# Tuning a nanobody against ferredoxin

The patch of ferredoxin that this nanobody covers is built mainly from two cysteine-bearing loops, one displaying an isoleucine and the other a proline and a valine. Helices and a strand add a tyrosine and several charged side chains around them.

Target sequence: MLVVTLQRDKCIGCNYCAELCPELFRMSKKDGKTVLLKSRDRKGFHTINTNEIHTYEAEQAKKACPVNIISVKTV

Starting nanobody: EVQLVESGGGLVQPGRSLTLSCAASGFTVSDYVVGWYRQAPGKQRELVAVIYRERIVQADSVKGRFTISRDNAKNSIYLQMNSLRPEDTALYYCAAWDRREGGYYWGQGTQVTVSS

Modelled complex:
Amino acid sequence: MLVVTLQRDKCIGCNYCAELCPELFRMSKKDGKTVLLKSRDRKGFHTINTNEIHTYEAEQAKKACPVNIISVKTV
Amino acid sequence: EVQLVESGGGLVQPGRSLTLSCAASGFTVSDYVVGWYRQAPGKQRELVAVIYRERIVQADSVKGRFTISRDNAKNSIYLQMNSLRPEDTALYYCAAWDRREGGYYWGQGTQVTVSS
Repeated sequence: MLVVTLQRDKCIGCNYCAELCPELFRMSKKDGKTVLLKSRDRKGFHTINTNEIHTYEAEQAKKACPVNIISVKTV
Repeated sequence: EVQLVESGGGLVQPGRSLTLSCAASGFTVSDYVVGWYRQAPGKQRELVAVIYRERIVQADSVKGRFTISRDNAKNSIYLQMNSLRPEDTALYYCAAWDRREGGYYWGQGTQVTVSS
């Protein structure tokens, strides 16, 4: 099981995570910040439990984030 | 070759203002996430402000006091620092994000000291 977390409030809107991991991240047209699809929001921390098939792309999205707001863990 | 050259630091009294400048070469500032980090003695380097296109992200501690800007014609970025406090004392670095390597290019830093 792959756990991905996003601290959305700090997103700079660079689009890199959505380019590298489009199955999990999409840019909002309303505010220009990334959205972690199907995630639950707890006080600005968005979390999803998802399939480990997304691990490589999720790690690439994390690495490419200039503000370091993406966490990726395999459990 | 990527270069980032900061200037404008100095010794100032609390409540005063400074403008930091960063001249960039080897890349176009409008294409990159660029901005300012700072490092106080004994502390880790922390984000002050970054800009990309029309969006700015800044530290809560400087919100309302510092303003980042970009001049694409001069390939430069600036940090206007108002209402300076002693806790703003730090070495200020200009930075540009390298998405391929997953890290920032750094300047050499410019010292800002806020003291009576």

All structures and binding effects here are computed, not measured. Numbering runs sequentially along each chain, with no antibody scheme.

Initially, the binder's CDR2 gathers around target I12, while its CDR3 reaches target Y16, E19 and A64 to P66. Each variant is compared with the baseline, the best design so far.

## R55->G

Problem: How should R55->G rank against the starting baseline?

Solution: Level with it, by prediction. In CDR2, arginine lies against target I12 and G32 and hydrogen-bonds to the D31 backbone, whereas glycine only grazes I12. Removing a positive charge near target K33 may offset those losses.

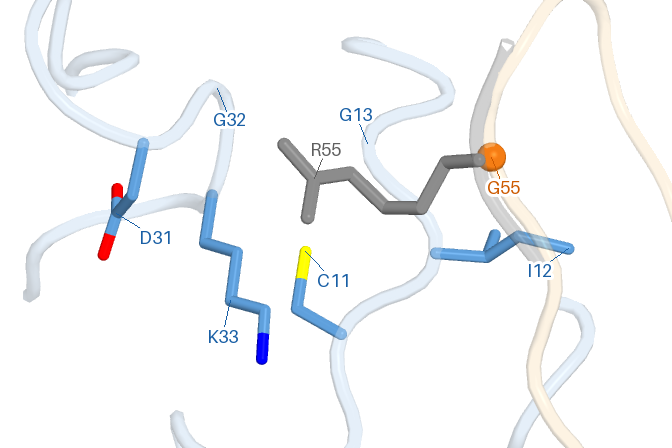
R55->G near target I12, D31, G32 and K33, with the old side chain gray, the new one orange and target residues blue. Throughout, dashed lines are the polar contacts of just the one model drawn; some don't hold up in repeat predictions, and the text doesn't count them.

## I56->M

Problem: Does I56->M gain or lose affinity?

Solution: Neither; predicted affinity is conserved. Both side chains merely brush target I12, so this CDR2 position probably contributes little.

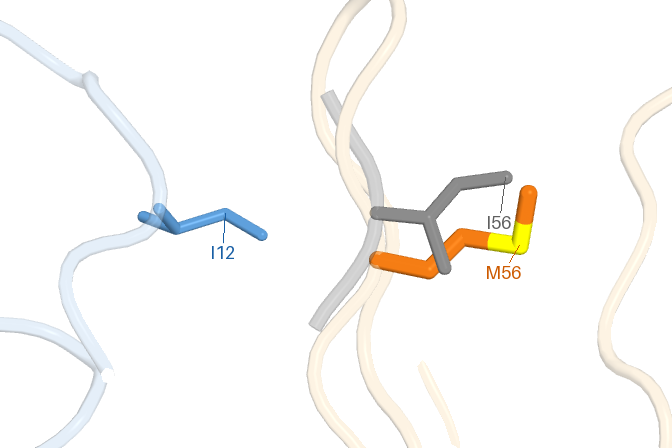
I56->M beside target I12.

## Q58->E

Problem: Which binds more strongly, Q58->E or the baseline?

Solution: They look equivalent in the model. The CDR2 glutamine skims target K10, and glutamate finds no lasting partner despite its complementary charge. Binder W97 picks up contact with target Y16, without evident benefit.

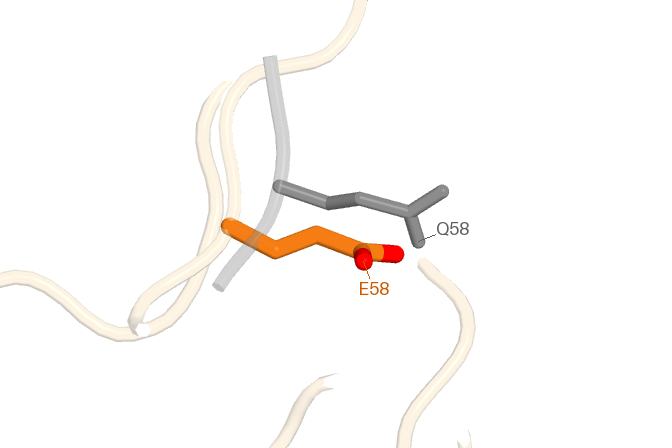
Q58->E, with no target residue close enough to draw.

## Y52->L

Problem: Will ferredoxin be bound less tightly after Y52->L?

Solution: No, it is predicted to be bound more tightly, and L52 enters the baseline. Tyrosine in this CDR2 position covers target I12, G13 and C14. Leucine keeps I12 and C14, while binder W97 gains target Y16. A smaller aliphatic side chain may fit this loop more comfortably.

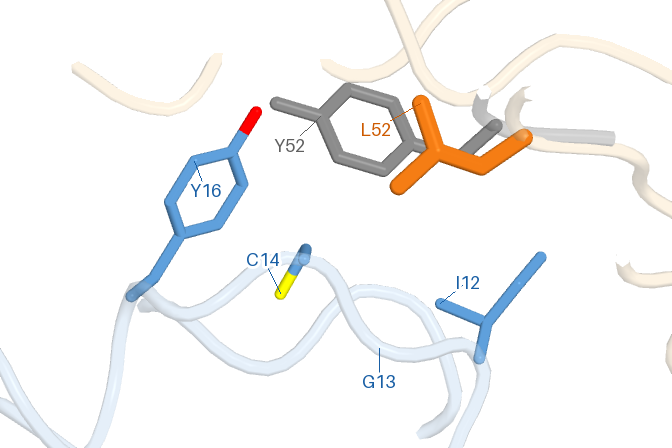
Y52->L with target I12, G13, C14 and Y16.

## R99->L

Problem: Where does R99->L rank against the baseline?

Solution: Below it in predicted binding. The CDR3 arginine rests on target Y16 and forms a salt bridge with E19. Leucine retains Y16 and reaches L20 but cannot pair with the acid. A purely nonpolar group may suit this partly charged helix poorly.

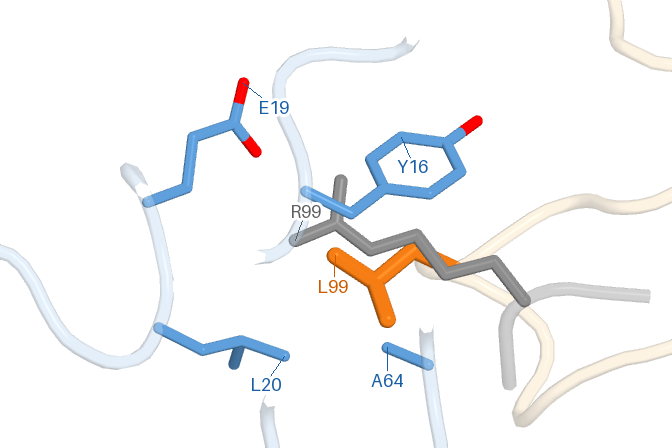
R99->L with target Y16, E19 and L20.

## R55->E

Problem: Is affinity gained or lost with R55->E?

Solution: The model shows a large loss. Glutamate gives up the contact with target G32 and the hydrogen bond to D31, and scarcely reaches I12. Glycine sheds these harmlessly in the starting design, so the likelier culprit is a negative charge near target D31.

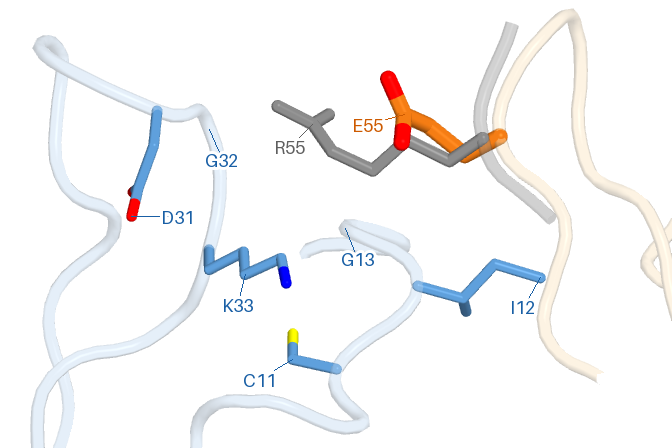
R55->E near target I12, D31, G32 and K33.

## W97->I

Problem: Which is the stronger binder, W97->I or the baseline?

Solution: The baseline, by a wide computed margin. The CDR3 tryptophan spans target Y16, A64, C65 and P66 and hydrogen-bonds to the A64 backbone. Isoleucine keeps only Y16 and P66, adding a backbone hydrogen bond with Y16.

Binder Y37 replaces Y104 in bonding to the target P66 backbone, and binder L47 and R99 settle against target V67 and E19, respectively. The interface seems to rearrange without making up for the missing ring.

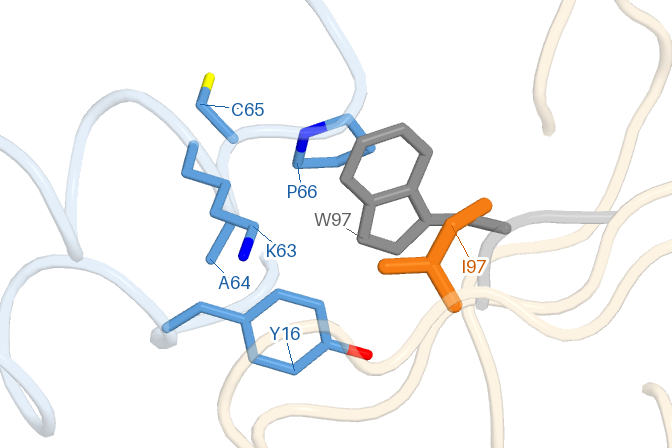
W97->I with target Y16, A64, C65 and P66.

## W97->D

Problem: Does W97->D loosen binding?

Solution: Yes, binding is expected to weaken. Aspartate touches and hydrogen-bonds to target Y16 but abandons A64 through P66, and binder R99 loses its salt bridge. New contacts from binder Y37, L47 and R100 apparently cannot replace the broad aromatic surface.

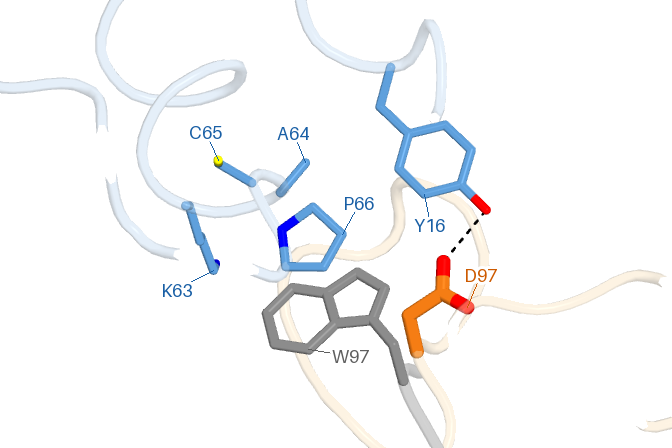
W97->D with target Y16, A64, C65 and P66.

## R99->H

Problem: How does R99->H rank against the baseline?

Solution: About level, as modelled. Histidine stays on target Y16 without the E19 salt bridge, and binder W97 slips off Y16. The bridge therefore looks dispensable. A polar ring may suit this spot in a way that leucine does not.

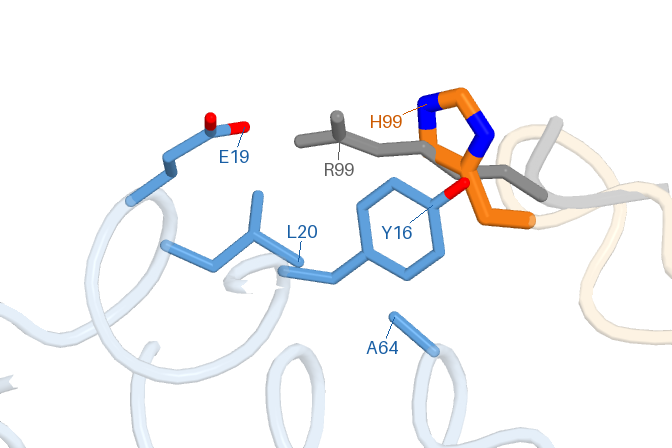
R99->H with target Y16, E19 and L20.

## E101->W

Problem: Does E101->W raise or lower affinity?

Solution: Neither; computed affinity holds steady. Glutamate and tryptophan both make only glancing contact with target K63, so the extra bulk at this CDR3 position seems to go unused.

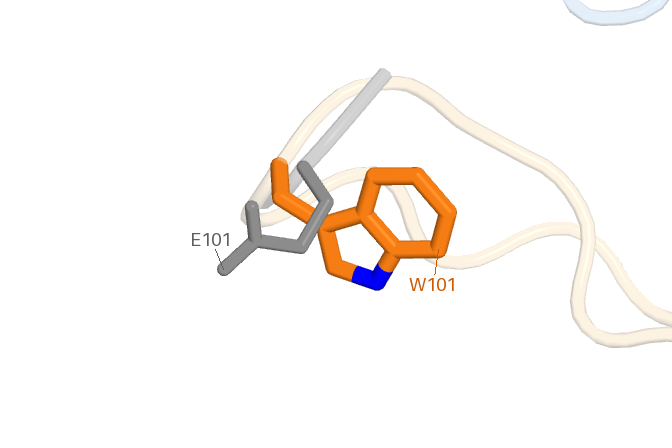
E101->W, with no target residue near enough to show.

## G102->L

Problem: Which holds ferredoxin more strongly, G102->L or the baseline?

Solution: The variant is predicted to be stronger and becomes the baseline. Glycine hardly meets target K63, while leucine extends from CDR3 onto both K63 and A64. This added nonpolar contact with the helix plausibly outweighs the loss of binder W97's hydrogen bond to target A64.

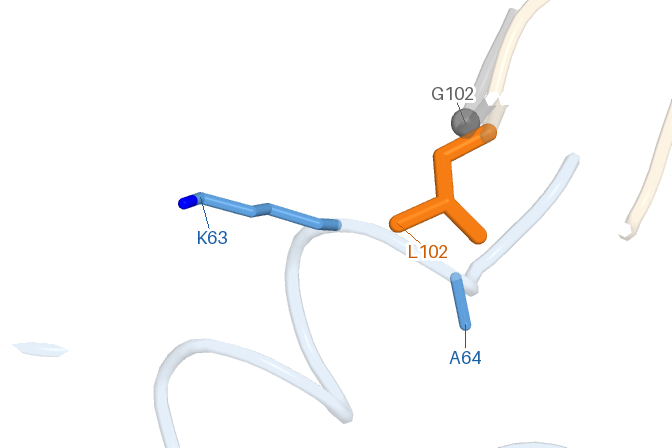
G102->L beside target K63 and A64.

## Y104->K

Problem: Will the target be held less tightly after Y104->K?

Solution: Yes, far less tightly in the model. The CDR3 tyrosine leans on target P66 and hydrogen-bonds to its backbone, whereas lysine just brushes N68. Binder W97 also loses target C65, and binder L102 loses target A64.

Binder Y37 takes over the backbone bond, and V33 and V50 reach target I12, without rescuing the variant. The tyrosine may help seat CDR3 as a whole.

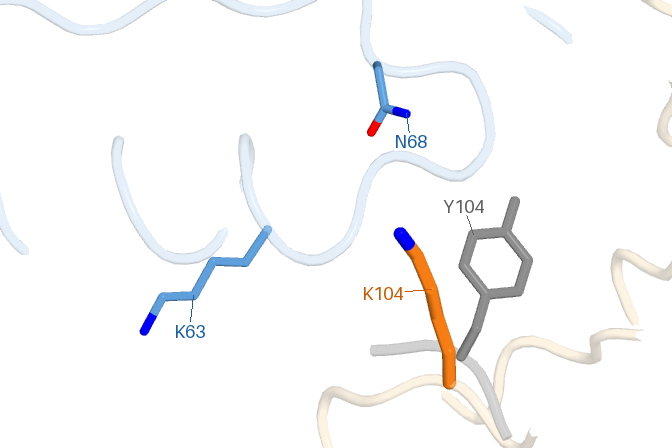
Y104->K near target K63 and N68, with the old binder laid onto the new pose.

## R55->L

Problem: Where should R55->L be placed relative to the baseline?

Solution: Above it in predicted binding, so L55 is carried forward. Leucine keeps arginine's contacts with target I12 and K33 but drops the D31 hydrogen bond, while binder V33 and V50 close in on I12. It probably relieves repulsion from K33 while preserving the packing that glycine and glutamate forfeit.

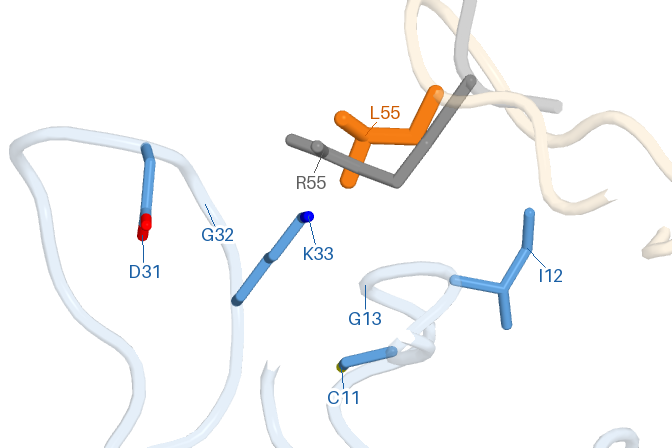
R55->L near target I12, D31 and K33.

## W97->I with L102 and L55 present

Problem: Does W97->I gain or lose affinity on this baseline?

Solution: It is predicted to lose a great deal. Tryptophan still bridges target Y16, A64, C65 and P66 in the baseline. The variant cannot be placed reliably on the target, so its contacts offer no explanation.

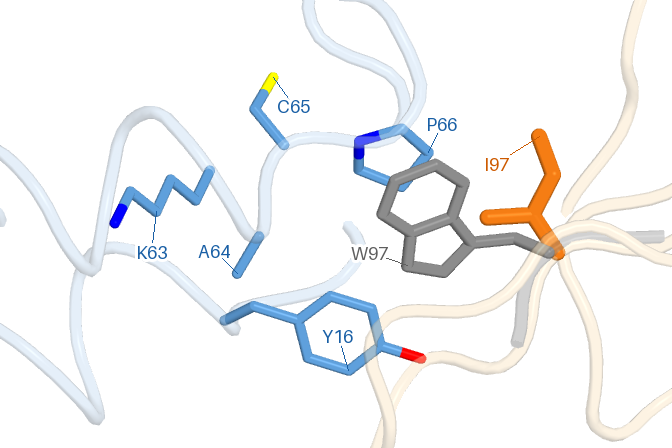
W97->I laid onto the earlier design's pose, with target Y16, A64, C65 and P66.

## L52->Q

Problem: Between L52->Q and the baseline, which binds more strongly?

Solution: The baseline is computed to be much stronger. Glutamine still meets target I12 and C14 and even hydrogen-bonds to the C14 backbone, but binder R53 loses its bond to the target G13 backbone. The cost of taking a polar amide out of water may contribute.

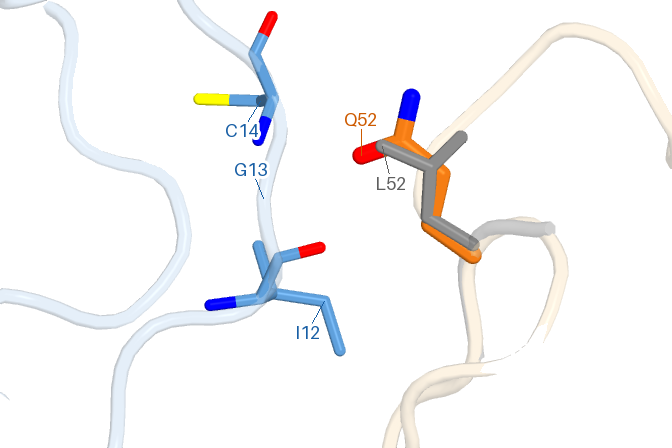
L52->Q with target I12, G13 and C14.

## V50->I

Problem: Is binding less tight after V50->I?

Solution: Yes, according to the prediction. Valine in CDR2 touches target I12. Isoleucine also reaches target V67, but binder V57 loses its own contact there, suggesting that the extra methyl group crowds a neighbor.

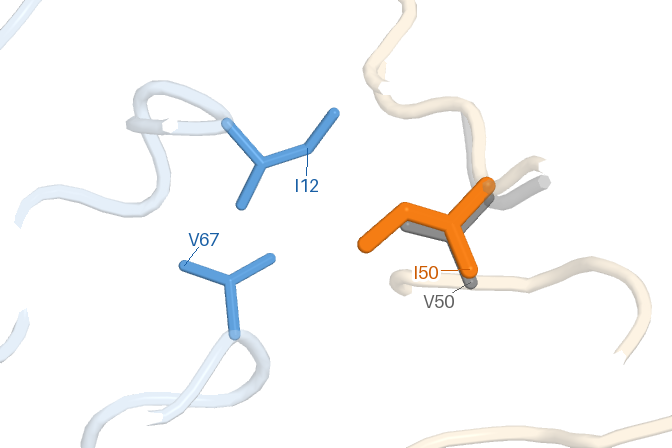
V50->I with target I12 and V67.

## W97->F

Problem: How should W97->F rank against the baseline?

Solution: Below it in modelled affinity. Phenylalanine keeps target Y16, A64 and P66 but misses C65. Aromatic character alone seems insufficient without the reach of tryptophan's double ring.

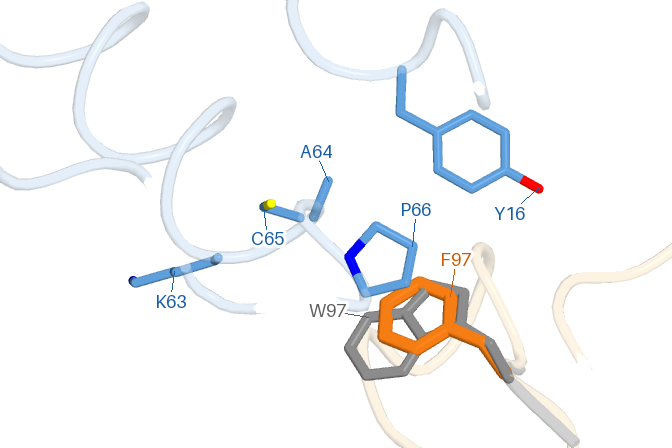
W97->F with target Y16, A64, C65 and P66.

## The resulting design

The best design overall carries Y52->L/R55->L/G102->L. It is predicted to bind far better than the start, and its interface is modelled with confidence.

Final sequence: EVQLVESGGGLVQPGRSLTLSCAASGFTVSDYVVGWYRQAPGKQRELVAVILRELIVQADSVKGRFTISRDNAKNSIYLQMNSLRPEDTALYYCAAWDRRELGYYWGQGTQVTVSS

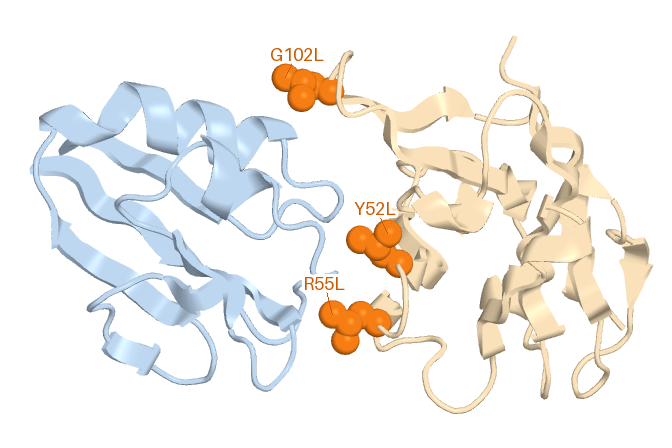
The final complex, with ferredoxin pale blue, the nanobody pale orange and side chains that differ from the start as orange spheres.

## What ferredoxin wants from a binder

Around target I12, the predictions favor modest aliphatic side chains: valines at binder positions 33, 50 and 57, and leucines at 52 and 55. Binder R53 adds a hydrogen bond to the target G13 backbone.

In CDR3, they favor W97 spanning target Y16 and A64 to P66, Y104 on target P66, and L102 against target K63 and A64. Binder position 99 accepts arginine or histidine, while the mutations tried at 56, 58 and 101 make little difference.

The predictions argue against replacing binder W97 with a smaller residue, and against lysine at 104, glutamate at 55, glutamine at 52, leucine at 99 or isoleucine at 50.